Target: fructose-2,6-bisphosphatase from Pseudomonadota.

Target sequence: MPAFTIWRHPKPRGAQGRCIGGRTDLPVDARKAKRLAHRIRAHARRHRLPREVVTSPLQRAAAVGRWLKRWGFHWHTDTALAEMDFGAWDGRAWADIPPAAFERWMADFNGFGFDGGESLQALMARAAAWQPPCALAVGHGGWITARRWCLERKGQAPSPDAWPAAPAYGRPTSSAPSAA

Starting minibinder sequence: KSQKDMNLTEAFKLFMFYHRKLQALKKDGSKKAKKEAKKTKKKLNAAGDNFLSQAMDGTPDWENDF

The predicted pose of the binder on its target:
């Protein structure tokens, strides 16, 4: 598989105190999106990469791609890059989700099905199957972490004790070319 | 210990502590319990955001890295 770099989108407005996933389409400050787009363009120039970018369709990622398109990049979206779908939890305040639901999640970290959403196992499968169409992507913390797990831990079921921290907002994660 | 330094399991335990505390205060319903519930809800929200950030969301704003 070809090498690529994926940036986590900027911090969206209105995320604090709430479960934010693939169903919650929060906006991002246009200036933060522009600033990240500048960093991506600088990275592309520095590494002599084609002016192509793929983003999640969610506003917080797509806003960055929109700035890059204005500057001559070929930009498209891919739903396979969307954040984890937390189903009925998506957008809810922490206090509004029963404690027992979180206990069920931690007891079955990999397999717990978020009511109407996807499990971590499902997110990992779609993240691992994704083939980079170009060298530059903008996505989400959960998706990036899930793909890293699959590449670094091949076939191991994730656990809360071993789960790595997601990258910070606006930070890149580079993928080395796959031998397979 | 700073929430930033917790692993997912530790962040979950702290989150659940505040969540259960909030549920108990709501069940109590007294004037004193309602005042404490407001403080506990703020701590719950911070712990919840940190808990999810261990799985999905990072901690610092990317603005702080410029």
């Amino acid at each position: 598989m070809p090498a690529f770099t994926i940036w986590r989108h900027p911090k969206p407005r209105g995320a604090q105190g709430r479960c934010i996933g693939g169903r919650t389409d929060l906006p991002v400050d246009a200036r933060k999106a522009k600033r990240l787009a500048h960093r991506i363009r600088a990275h592309a120039r520095r590494h002599r990469l084609p002016r192509e970018v793929v983003t999640s369709p969610l506003q917080r990622a797509a806003a960055v791609g929109r700035w890059l398109k204005r500057w001559g990049f070929h930009w498209h979206t891919d739903t396979a890059l969307a954040e984890m779908d937390f189903g009925a939890w998506d957008g809810r305040a922490w206090a509004d989700i029963p404690p027992a639901a979180f206990e069920r999640w931690m007891a079955d970290f990999n397999g717990f099905g978020f009511d109407g959403g996807e499990s971590l196992q499902a997110l990992m499968a779609r993240a691992a199957a994704w083939q980079p169409p170009c060298a530059l992507a903008v996505g989400h913390g959960g998706w990036i972490t899930a793909r890293r797990w699959c590449l670094e831990r091949k076939g191991q079921a994730p656990s809360p004790d071993a789960w790595p921290a997601a990258p910070a907002y606006g930070r890149p994660t580079s993928s080395a070319p796959s031998a397979a | 210990k700073s929430q930033k330094d917790m692993n997912l399991t530790e962040a979950f335990k702290l989150f659940m502590f505040y969540h259960r505390k909030l549920q108990a205060l709501k069940k109590d319903g007294s004037k004193k319990a309602k005042k404490e519930a407001k403080k506990t809800k703020k701590k719950l929200n911070a712990a919840g955001d940190n808990f999810l950030s261990q799985a999905m969301d990072g901690t610092p704003d990317w603005e702080n890295d410029f």

All structures and binding outcomes here are predictions drawn from modeled interfaces, not measurements.

## Round 1: Q54K

With Q54K, the binder ended up with far better predicted binding than the start. In binder helix 2, both glutamine and lysine only grazed target Trp163 and Pro164, so local contacts did not explain the gain. Nearby, binder Asp57 picked up a hydrogen bond to the backbone of target Gly141, suggesting an indirect effect. This variant became the template, the base for further swaps.

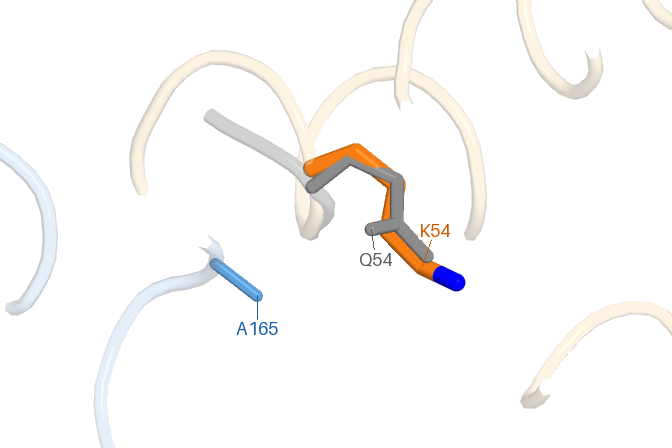
Q54K near target Ala165, with the old side chain gray, the new one orange and the target blue. The close-ups each come from a single predicted structure, whose polar contacts are dashed; the text follows the consensus of the predictions, so the two can differ.

## Round 2: L44I and D57L

Taken together, L44I and D57L appeared to disfavor modeled binding. In helix 2, isoleucine lay against target Trp94 and Ala95 as leucine had. In the binder's loop, Leu57 gave up aspartate's salt bridge to target Arg8 and hydrogen bond to Gly141, plausibly the larger cost. Neither swap was kept.

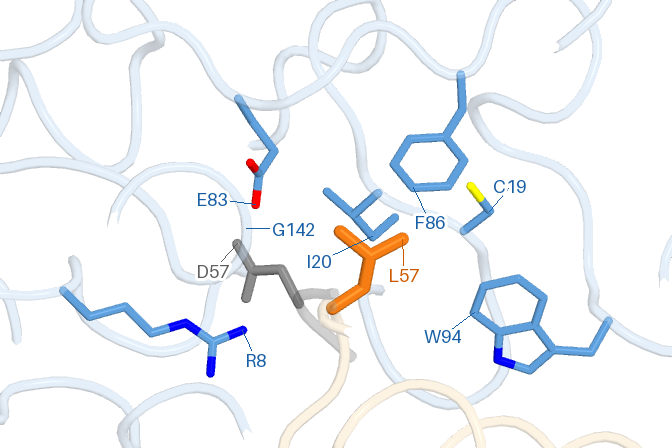
D57L among target Arg8, Glu83 and Phe86.

## Round 3: F51Y

In this binder, F51Y reduced predicted binding and was dropped. The helix 2 ring still met target Phe102 and Met106 but lost Trp105. The added hydroxyl may have been a poor match for this nonpolar patch.

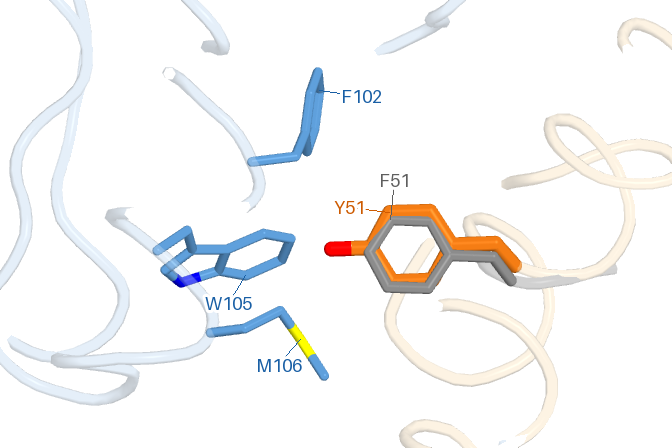
F51Y beside target Phe102, Trp105 and Met106.

## Round 4: T9I and K41L

The computed outcome of T9I and K41L for target engagement was an improvement. In helix 1, Ile9 traded threonine's hydrogen bond to target Asp161 for packing against Pro160 and Asp161, where the proline ring may suit a nonpolar neighbor. Binder Lys41, in helix 2, had lacked a steady contact, and leucine only brushed target Ala95. Both swaps entered the template, their separate contributions unknown.

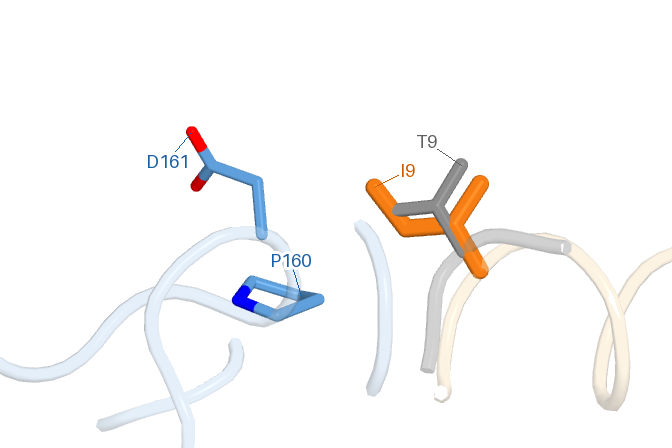
T9I beside target Pro160 and Asp161.

## Round 5: L22W, M56F, T59D and E63D

With L22W, M56F, T59D and E63D made, binding was expected to be better. In helix 1, Trp22 rested on target Ala95, which leucine had scarcely reached. In the loop, Phe56 retained target Met84, Phe86 and Trp105 and reached Leu120, although a backbone hydrogen bond to Gly142 disappeared.

Binder Asp59 added a salt bridge to target Lys11 and a hydrogen bond to Tyr169. Binder Asp63 lost glutamate's salt bridge to target Arg8 but bonded to the Tyr169 backbone. All four swaps joined the template, and none could be credited alone.

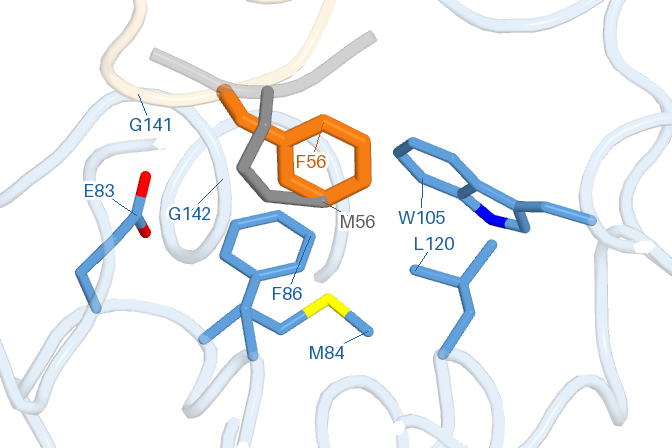
M56F among target Met84, Phe86, Trp105 and Leu120.

## Round 6: F51L

As for F51L, the binder ended up binding worse in the model. The smaller helix 2 side chain held target Trp105 but lost Met106, suggesting that leucine covered this patch less well than a flat ring. The template kept Phe51.

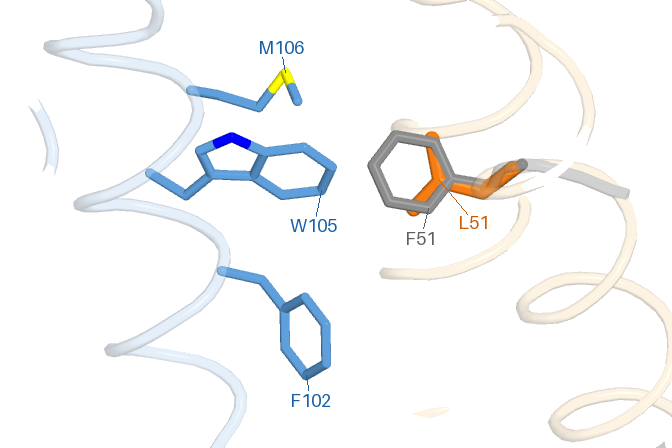
F51L near target Phe102, Trp105 and Met106.

## Round 7: D57Y and D63A

As a pair, D57Y and D63A appeared to strongly disfavor predicted binding. The binder's Asp57 had formed salt bridges with target Arg8 and Arg60 and hydrogen bonds with His9 and His140. Tyrosine lost these and lay against target Ile20, probably too bulky for that polar site and lacking the charge to complement it. Farther along the loop, Ala63 lost all steady contact, so the damage may have been shared. Both swaps were discarded.

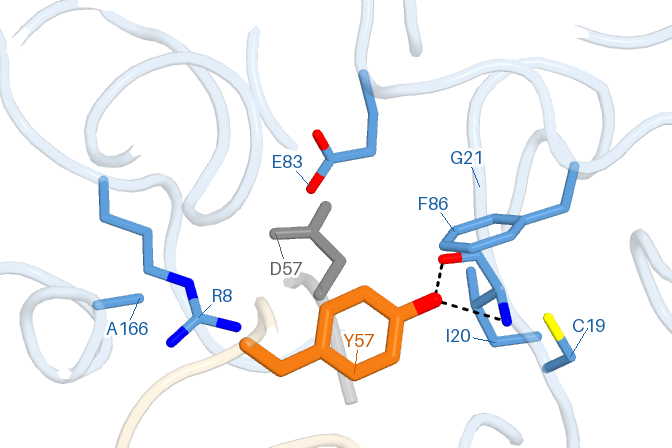
D57Y among target Arg8, Ile20 and Glu83.

## Round 8: F56M and D59Y

The modeled outcome of F56M and D59Y was essentially no change in engagement. In the loop, Met56 stayed against target Met84 and Phe86 and regained the backbone bond to Gly142. Binder Tyr59 lost the salt bridge to target Lys11 but hydrogen-bonded to His9 and Arg60. Gains and losses may have balanced, and the template stood.

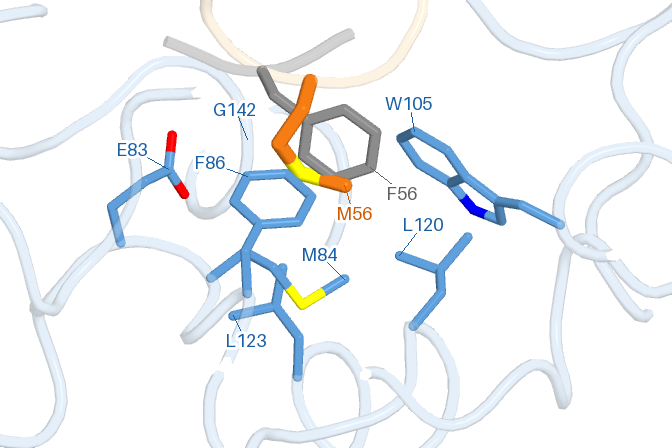
F56M among target Met84, Phe86, Leu123 and Gly142.

## Round 9: H19F and R20L

Once H19F and R20L were made, binding was predicted to be poorer. In helix 1, Phe19 preserved histidine's packing but could not form its hydrogen bonds to the backbone of target Trp94 and Ile97. Binder Leu20 still touched target Pro99 but lacked arginine's salt bridge to Glu103. Either polar loss could have mattered, and neither swap was retained.

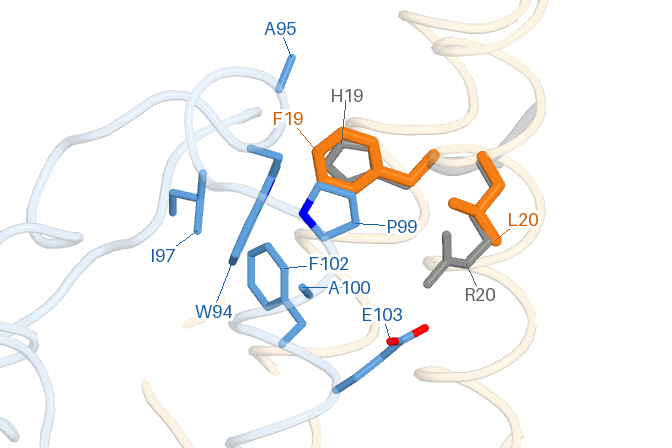
H19F and R20L near target Trp94, Ile97, Pro99 and Glu103.

## Round 10: F15H

Taken on its own, F15H appeared neutral for computed binding. Histidine sat against target Trp94 and Phe102 as phenylalanine had, suggesting that this helix 1 position could accept a more polar ring. The template kept Phe15.

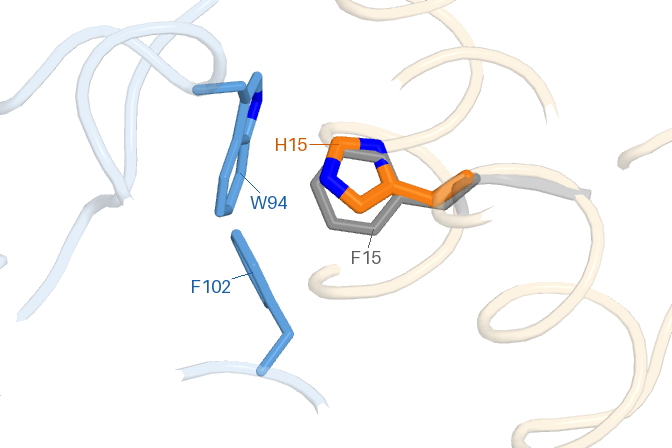
F15H beside target Trp94 and Phe102.

## Round 11: K13E, R20Y, L44M and F51W

In this binder, K13E, R20Y, L44M and F51W together reduced predicted binding. In helix 1, position 13 had no steady target contact either way, while Tyr20 replaced the salt bridge to target Glu103 with a hydrogen bond. In helix 2, Met44 added target Ala95, and Trp51 spread onto target Trp94 and Phe102. The lost charge pair or tryptophan's bulk may have outweighed the broader packing. None was carried forward.

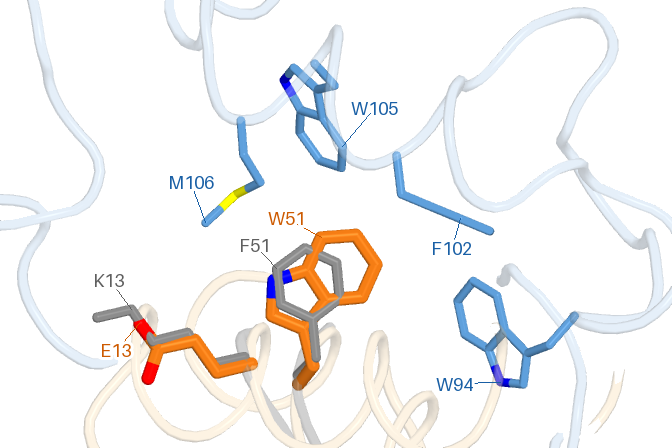
F51W and K13E, shown with target Trp94, Phe102, Trp105 and Met106.

## Round 12: W22F and D63Q

The predicted result of W22F and D63Q was about the same engagement as before. The smaller helix 1 ring still reached target Ala95. In the loop, Gln63 lost a backbone bond to target Lys11 but held Ala168 and Tyr169, so a negative charge seemed dispensable there. The template was unchanged.

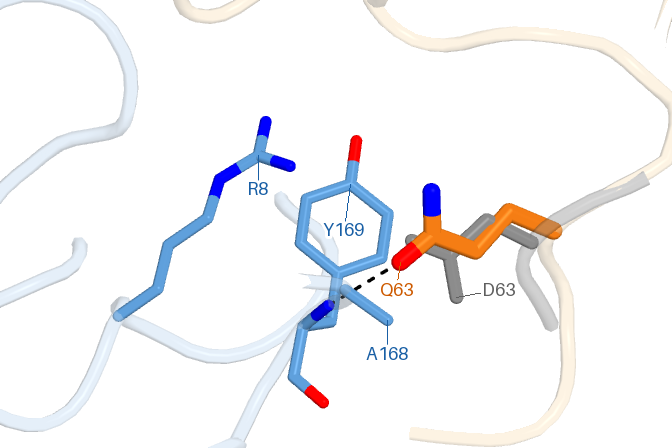
D63Q near target Arg8, Ala168 and Tyr169.

## Round 13: H19M and N64D

With H19M and N64D, the binder ended up with worse modeled binding. In helix 1, Met19 touched target Ile97 and Pro99 but lacked histidine's hydrogen bonds. In the loop, Asp64 lost asparagine's hydrogen bond to target Lys11 and only skimmed Lys32. As in round 9, removing binder His19 was a plausible but unisolated cause. Both swaps were left out.

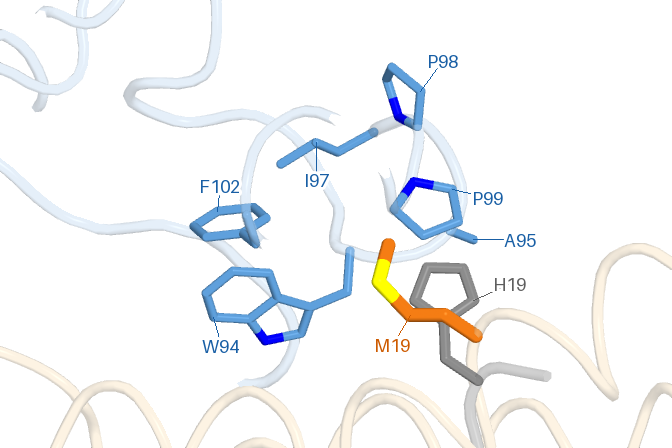
H19M among target Trp94, Ile97, Pro99 and Phe102.

## Round 14: Q23I

By itself, Q23I appeared binding-neutral in the prediction. Both side chains leaned on target Pro99 from helix 1 and no other contacts shifted, so glutamine's amide probably contributed little. The template retained Gln23.

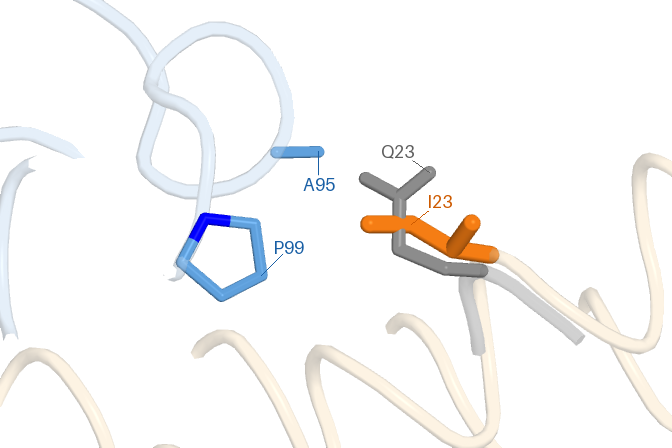
Q23I beside target Ala95 and Pro99.

## Round 15: D59L

D59L reduced this binder's computed binding and was not adopted. Leucine stayed against target Lys11 and Ala15 but lost the salt bridge to Lys11 and hydrogen bond to Tyr169. Binder Pro60 and Asp63 also lost backbone bonds to that lysine. Since tyrosine had been tolerated alongside F56M, this loop position may need polar bonding more than charge itself.

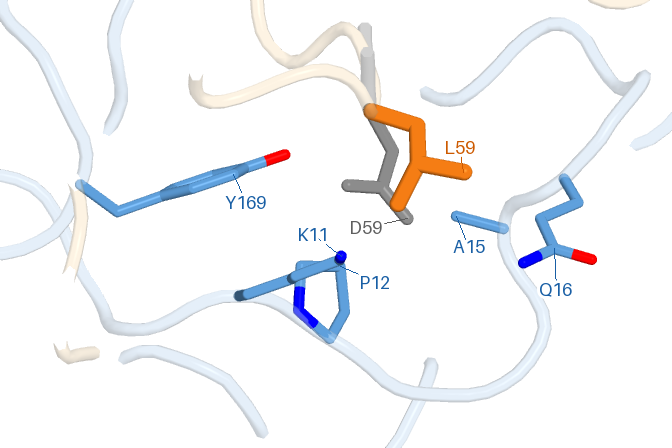
D59L among target Lys11, Ala15, Gln16 and Tyr169.

## The resulting design

The best design overall was the round 5 template: KSQKDMNLIEAFKLFMFYHRKWQALKKDGSKKAKKEAKKTLKKLNAAGDNFLSKAFDGDPDWDNDF

It carried T9I, L22W, K41L, Q54K, M56F, T59D and E63D, and was predicted to bind far better than the start, with a confidently modeled interface.

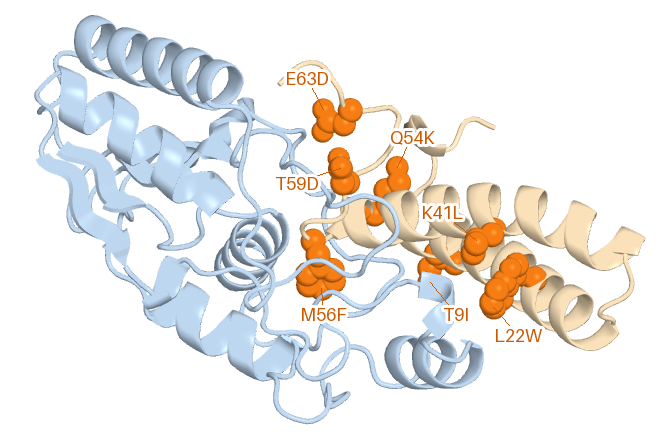
The final complex, with the target pale blue, the binder pale orange and side chains that differ from the start as orange spheres.

## What this target wants

In the binder's loop, the predictions favored aspartate at 57, facing target Arg8, Arg60, His9 and His140, and a hydrogen-bonding side chain at 59. Position 56 suited phenylalanine or methionine against target Met84 and Phe86. In helix 2, they favored Lys54, for unclear reasons, and Phe51 against target Trp105 and Met106.

In helix 1, they favored His19 for bonding to the target backbone, Arg20 opposite target Glu103 and Ile9 on target Pro160. These preferences, like those at 56 and 57, rested on combined swaps. Binder positions 15, 22, 23 and 63 tolerated some variation, while Phe12, Asp49, Leu52 and Phe66 made broad contacts but went untested.

The predictions argued against tyrosine or leucine at binder position 51, and against trading the polar anchors at 19, 20, 57 and 59 for nonpolar bulk.